# Substitutions in an antibody Fv against an HMA domain-containing protein

The target is an HMA domain-containing protein from unclassified Actinomycetes.

Target sequence: MSNTQSLLVEGMTCSHCVNSVTTAVSAVPGVESVEIDLVPDGRSTLTVIGDDALSDETLANAVVGAGYTPVSE

Starting Fv, numbered sequentially along each chain: VH: QVQLQQSGAELVRPGTSVKVSCKASGYASGNFSMEWIKQRPGQGLEWIGVIYAANGGANYNEKFRVKATLTADKSSSTAYMQLSSLTSDDSAVYFCARRGFRYWGQGTLVTVSA VL: DIVMTQAAPSVPVTPGESVSISCRSSKSVVQSNGNIDLFWFLQRPGQSPQVLIYRVSNRYSGVPDRFSGSGSGTAFTLRISRVEAEDVGVYYCMQMNDDSATFGSGTRLEIK

Both the complexes and the binding outcomes are computed predictions, not measurements.

## Round 1: heavy Y52W + light N97L

Heavy Y52 rests against target N19, S20 and T23, and the backbone of light N97 hydrogen-bonds to target H16. Does Y52W + N97L weaken or strengthen the association?

Result: It is predicted to weaken it greatly. No reliable pose emerges, so the contacts cannot tell us which substitution is responsible.

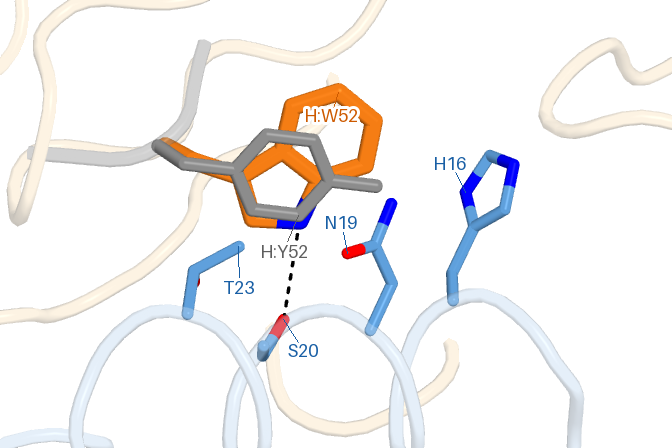
Heavy Y52W beside target H16, N19, S20 and T23, with the old side chain gray, the new one orange and the target's residues blue. Here and below, any dashes link polar atoms that lie close in one sampled model; the text follows the consensus of the predictions, so the two can differ.

## Round 2: light F39Y

Light F39, in CDR-L1, touches target C14. What would you predict for complex formation with F39Y?

Result: It is predicted to be strongly disfavoured. The tyrosine keeps that contact and hydrogen-bonds to target T13, but heavy Y27 loses target G67 and heavy N31 loses its bond to target A62. Making room for the hydroxyl may shift the binder.

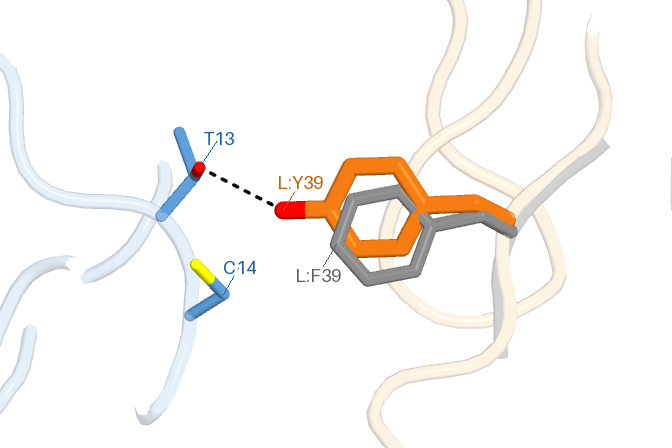
Light F39Y with target T13 and C14.

## Round 3: heavy R99L

Heavy R99, in CDR-H3, hydrogen-bonds to the backbone of target G11 and G67 and lies against Y68. Would you expect R99L to destabilise the complex?

Result: Yes, the predicted loss is large. The binder adopts another pose, with the leucine against target S26, S33 and V34. Leucine cannot make arginine's side-chain bonds, and its shape may fit the original site too poorly to compensate.

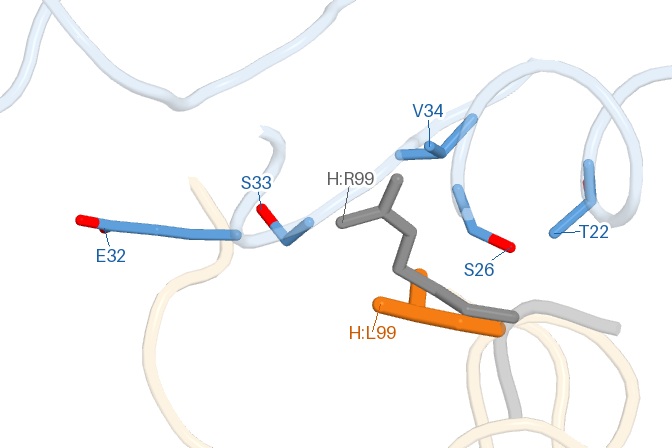
Heavy R99L near target T22, S26, E32, S33 and V34, with the old binder overlaid on the variant's pose.

## Round 4: heavy E35L

Heavy E35, in CDR-H1, touches and hydrogen-bonds to target H16. Is E35L an upgrade?

Result: No, a large predicted downgrade, with no dependable pose. Leucine probably leaves the histidine ring without a polar partner it needs.

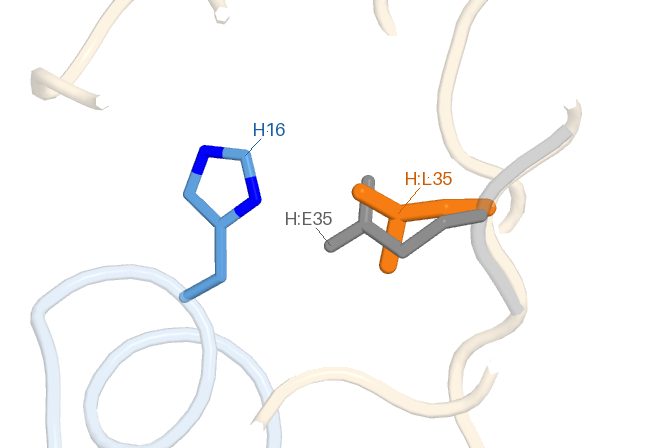
Heavy E35L and target H16, with the variant overlaid on the earlier design's pose.

## Round 5: heavy E35S

Serine offers a small polar group in place of the same glutamate, the partner of target H16. Does E35S compromise binding relative to the best design so far?

Result: Yes, predicted binding suffers severely, and again the pose is uncertain. Polarity alone seems insufficient: both replacements suggest that glutamate's reach, its charge or both matter.

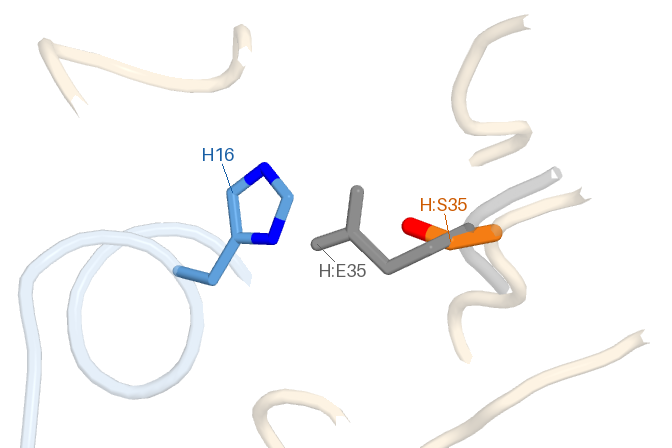
Heavy E35S with target H16.

## Round 6: heavy F32L + light D37S

Heavy F32 shares a backbone hydrogen bond with target G65. Light D37 touches target C14 and bonds to the backbone and side chain of S15. Suppose F32L + D37S is introduced: what happens to binding?

Result: It is predicted to weaken sharply, and no clear pose forms. Serine may be too short to hold target S15, though the smaller heavy L32 could also unsettle its own loop.

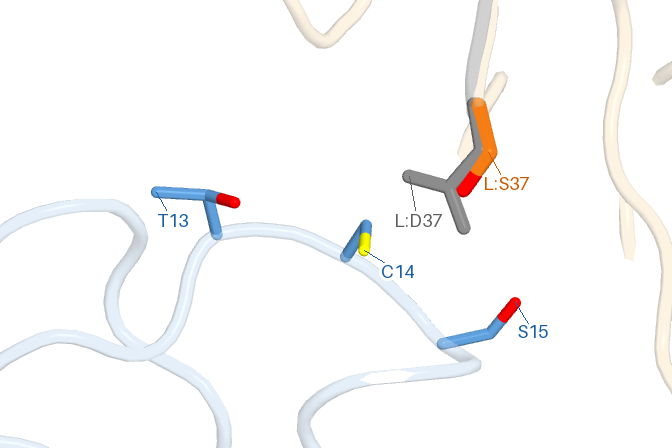
Light D37S near target T13, C14 and S15, with the variant overlaid on the earlier design's pose.

## Round 7: light D98R

Light D98, in CDR-L3, bonds to target N19 through its backbone alone. Does D98R weaken or strengthen the association?

Result: It is predicted to strengthen it, giving a new best design so far. Arginine keeps the backbone bond and adds one from its side chain. Heavy Y52 also bonds to target N19, while heavy Y27 loses target G67. Fuller pairing of the target's asparagine plausibly explains the gain.

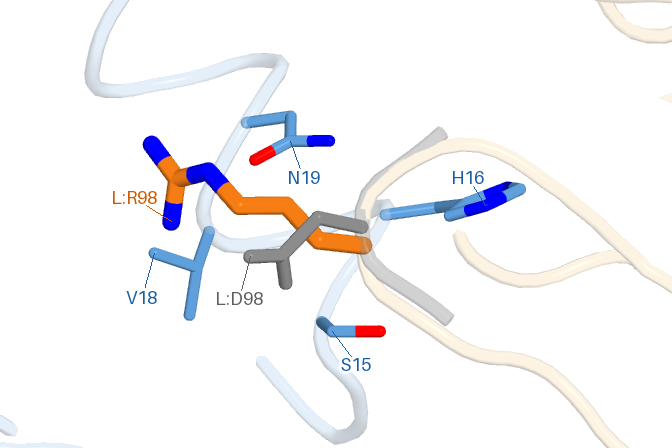
Light D98R with target S15, H16, V18 and N19.

## Round 8: heavy N31V

Heavy N31, in CDR-H1, touches target A24, G65 and A66 and bonds to the backbone of A62 and G65. How should N31V affect complex formation?

Result: It is predicted to be disfavoured. Valine touches only target A24 and G65, without either bond, and heavy A54 loses target A24. A side chain that branches so near the backbone may sit awkwardly here.

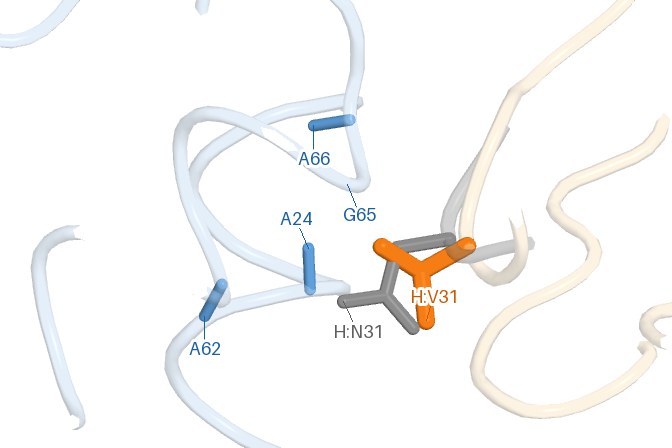
Heavy N31V with target A24, A62, G65 and A66.

## Round 9: heavy Y52W

Heavy Y52, in CDR-H2, now bonds to target N19 while lying along N19, S20 and T23. Would you expect Y52W alone to destabilise the complex?

Result: Yes, the modelled complex is less stable. Tryptophan touches target H16, N19 and S20, giving up T23 and the hydrogen bond. Heavy W47 loses target H16, and the backbone bond of light R98 moves from target N19 to H16. The larger ring may crowd its neighbours, outweighing contacts gained by light Y54 and Y60.

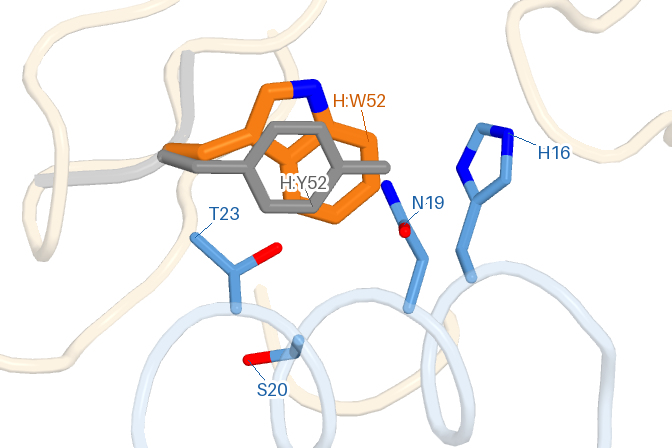
Heavy Y52W with target H16, N19, S20 and T23.

## Round 10: heavy R99H + heavy R102Y + light Y60N

Heavy R99 engages target G67 and Y68, heavy R102 grazes target G11 and T13, and light Y60 bonds to target T13. Is R99H + R102Y + Y60N an upgrade?

Result: No, a steep predicted downgrade. In a different pose, heavy H99 meets target V18, N19, T22, E35 and I36, heavy Y102 meets target T22, T23 and S26, and light N60 has no lasting contact. Changing several anchors together probably undermines the original arrangement.

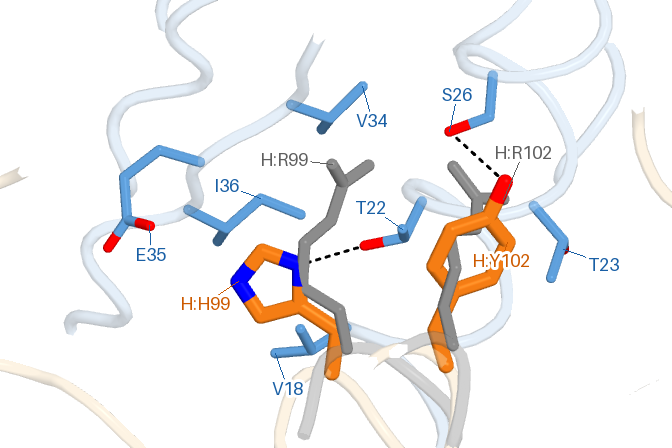
Heavy R99H + R102Y near target V18, T22, T23, S26, V34, E35 and I36, with the old binder overlaid on the variant's pose.

## Round 11: heavy R99V + light N35Y + light R98D

Heavy R99 bonds to the backbone of target G67 and touches Y68. Light N35, in CDR-L1, skims target L38, and light R98 bonds to target N19. Does R99V + N35Y + R98D compromise binding?

Result: No, it is a predicted improvement and is carried forward, undoing round 7. Heavy V99 sits against target G67 and Y68. Light Y35 covers target L38 and P40 and bonds to the L38 backbone, while light Y54 gains a bond to the backbone of target P40. Light D98 keeps only its backbone bond, and heavy N31 loses target A62 and G65. Better nonpolar packing may outweigh these losses, but no single substitution can take the credit.

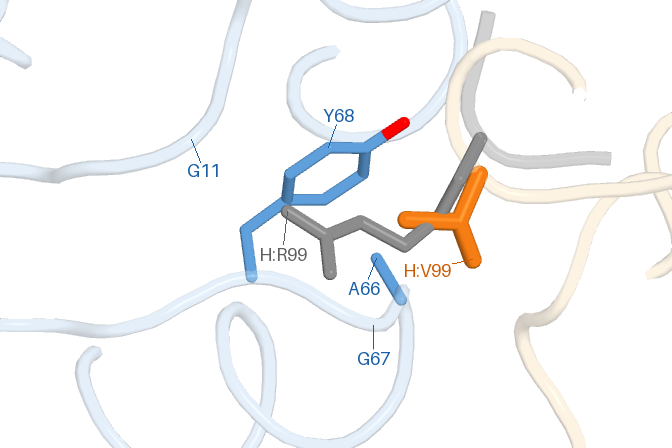
Heavy R99V with target G11, A66, G67 and Y68.

## Round 12: heavy V99D + light D99T

Heavy V99 rests on target G67 and Y68, while light D99 only brushes target H16. Suppose V99D + D99T is introduced: what happens to binding?

Result: It is expected to weaken. Heavy D99 scarcely reaches target A66, G67 and Y68, and heavy R98 loses its bond to target A66, although some contacts appear elsewhere. Light T99 stays peripheral. A carboxylate is costly to strip of water, so it may suit valine's site poorly.

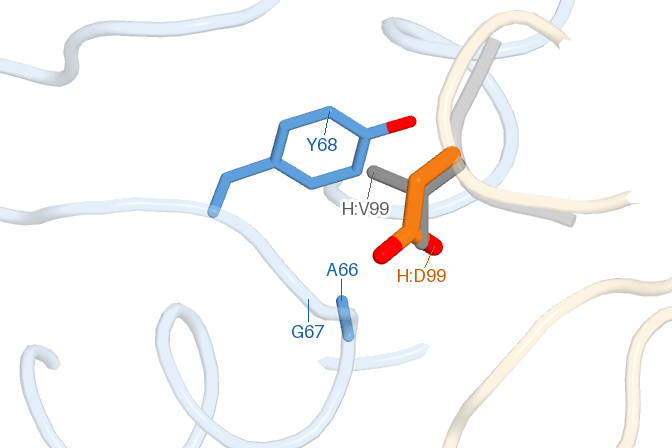
Heavy V99D with target A66, G67 and Y68.

## Round 13: heavy Y52K + light R55M + light D99L

Heavy Y52 spans target N19, S20 and T23, light R55 touches target P40, and light D99 grazes target H16. Does Y52K + R55M + D99L weaken or strengthen the association?

Result: It is predicted to weaken it greatly. Heavy K52 retains only target T23, light M55 still meets target P40, and light L99 makes no consistent contact. A flexible lysine probably cannot replace a flat ring against the helix, though the other substitutions may contribute.

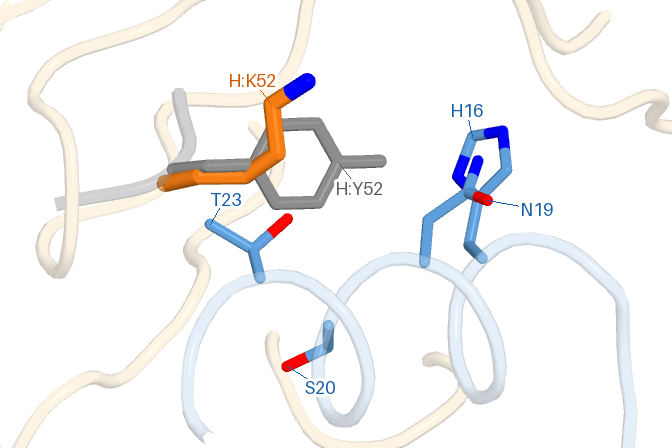
Heavy Y52K with target H16, N19, S20 and T23.

## Round 14: heavy N31G + light R55G

Heavy N31 now touches only target A24, and light R55, in CDR-L2, leans on target P40. What would you predict for complex formation with N31G + R55G?

Result: It is predicted to be favoured, and both glycines join the best design so far. Heavy G31 merely skims the target, light G55 has no stable contact, and heavy S29 loses target G65. The contacts do not explain this gain; perhaps glycine relieves strain in one or both loops.

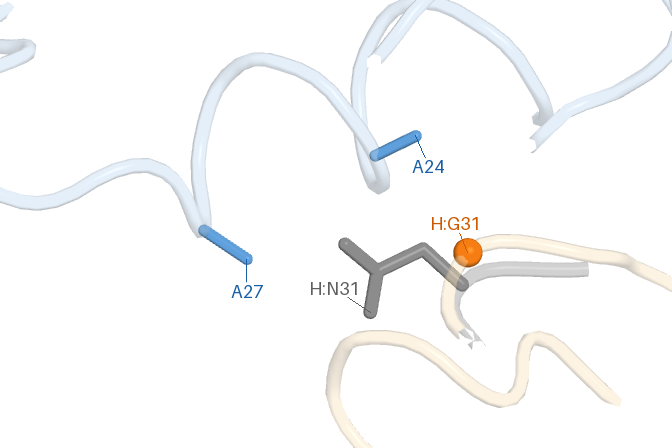
Heavy N31G with target A24 and A27.

## Round 15: heavy Y52N + light Y54I

Heavy Y52 still covers target N19, S20 and T23. Light Y54, a framework residue, touches target T13 and P40 and bonds to the P40 backbone. Would you expect Y52N + Y54I to destabilise the complex?

Result: Yes, severe destabilisation is predicted, with no trustworthy pose. Removing both rings may deprive each chain of an important support.

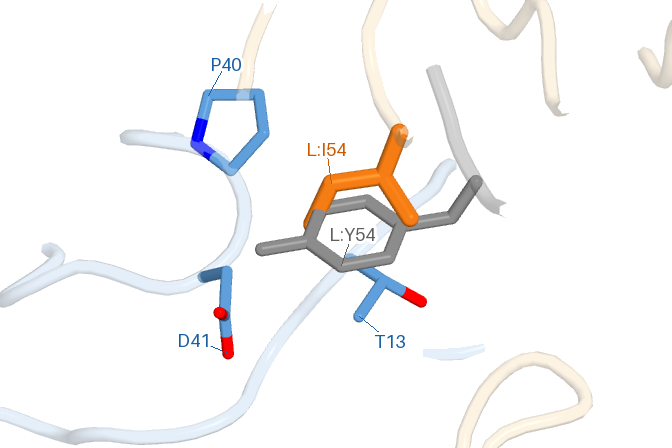
Light Y54I with target T13, P40 and D41.

## Round 16: light Y54T + light Y60H

Light Y54 holds target T13 and P40, and light Y60, in CDR-L2, touches and bonds to target T13. Is Y54T + Y60H an upgrade?

Result: No, a predicted downgrade. Light T54 keeps target T13 and bonds to D41 but loses P40, while light H60 has no regular partner. The shorter side chains apparently cover these target loops less well.

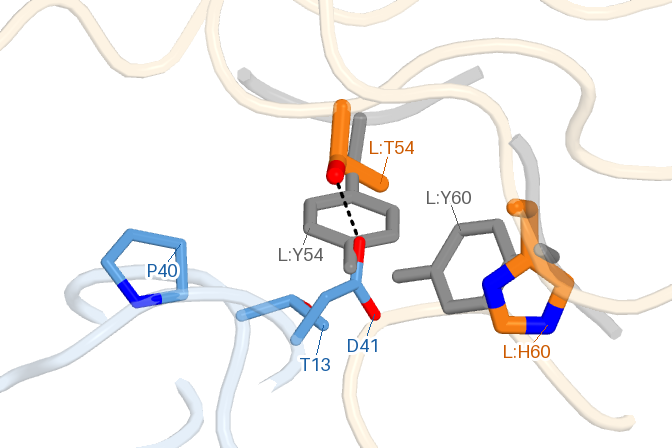
Light Y54T + Y60H with target T13, P40 and D41.

## Round 17: heavy Y52N + light Y60L

Heavy Y52 lies along target N19, S20 and T23, and light Y60 bonds to target T13. Does Y52N + Y60L compromise binding?

Result: Yes, predicted binding is weaker. Heavy N52 reaches only target T23, and light L60 falls out of steady contact. Lost aromatic packing and the missing hydroxyl bond are both plausible causes.

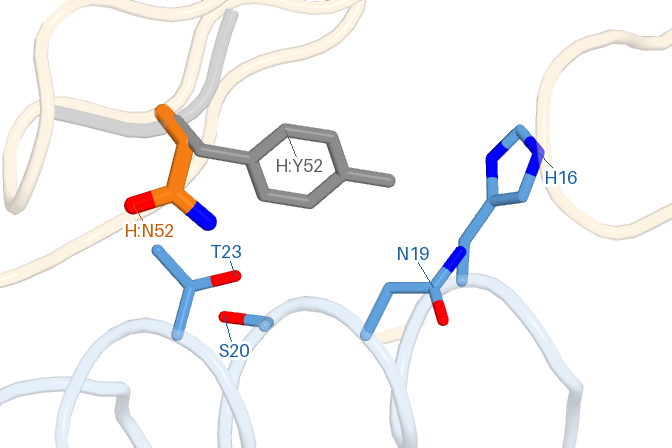
Heavy Y52N with target H16, N19, S20 and T23.

## What does this target want from a binder?

The best design overall comes from round 14 and is predicted to bind far better than the start. It carries heavy N31G + R99V and light N35Y + R55G.

Final Fv: VH: QVQLQQSGAELVRPGTSVKVSCKASGYASGGFSMEWIKQRPGQGLEWIGVIYAANGGANYNEKFRVKATLTADKSSSTAYMQLSSLTSDDSAVYFCARVGFRYWGQGTLVTVSA VL: DIVMTQAAPSVPVTPGESVSISCRSSKSVVQSNGYIDLFWFLQRPGQSPQVLIYGVSNRYSGVPDRFSGSGSGTAFTLRISRVEAEDVGVYYCMQMNDDSATFGSGTRLEIK

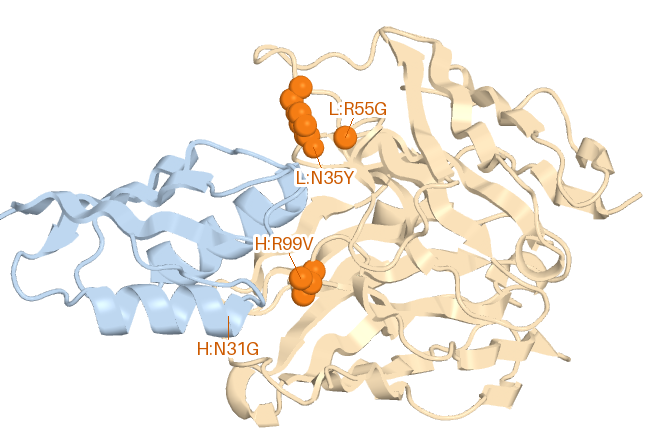
The final complex, with the target pale blue, the binder pale orange and the side chains that differ from the start as orange spheres.

The predictions favour acidic partners at the start of the target's first helix: heavy E35 for target H16 and, less certainly, light D37 for target S15. Heavy W47, light M96 and the CDR-L3 backbone surround that histidine, and target C14 is better served by phenylalanine than tyrosine at light 39.

They also favour tyrosine at heavy 52, along the helix, and at light 35, 54 and 60, over target T13, L38 and P40. Compact, nonpolar valine appears to suit heavy 99, and glycine heavy 31 and light 55. Apart from heavy 52, these preferences rest on combined substitutions.

The predictions argue against shortening heavy E35, enlarging or removing the ring of heavy Y52, and placing valine at heavy 31 or leucine at heavy 99. Combinations that put histidine or aspartate at heavy 99, or replace light Y54 or Y60, also fare worse in the models.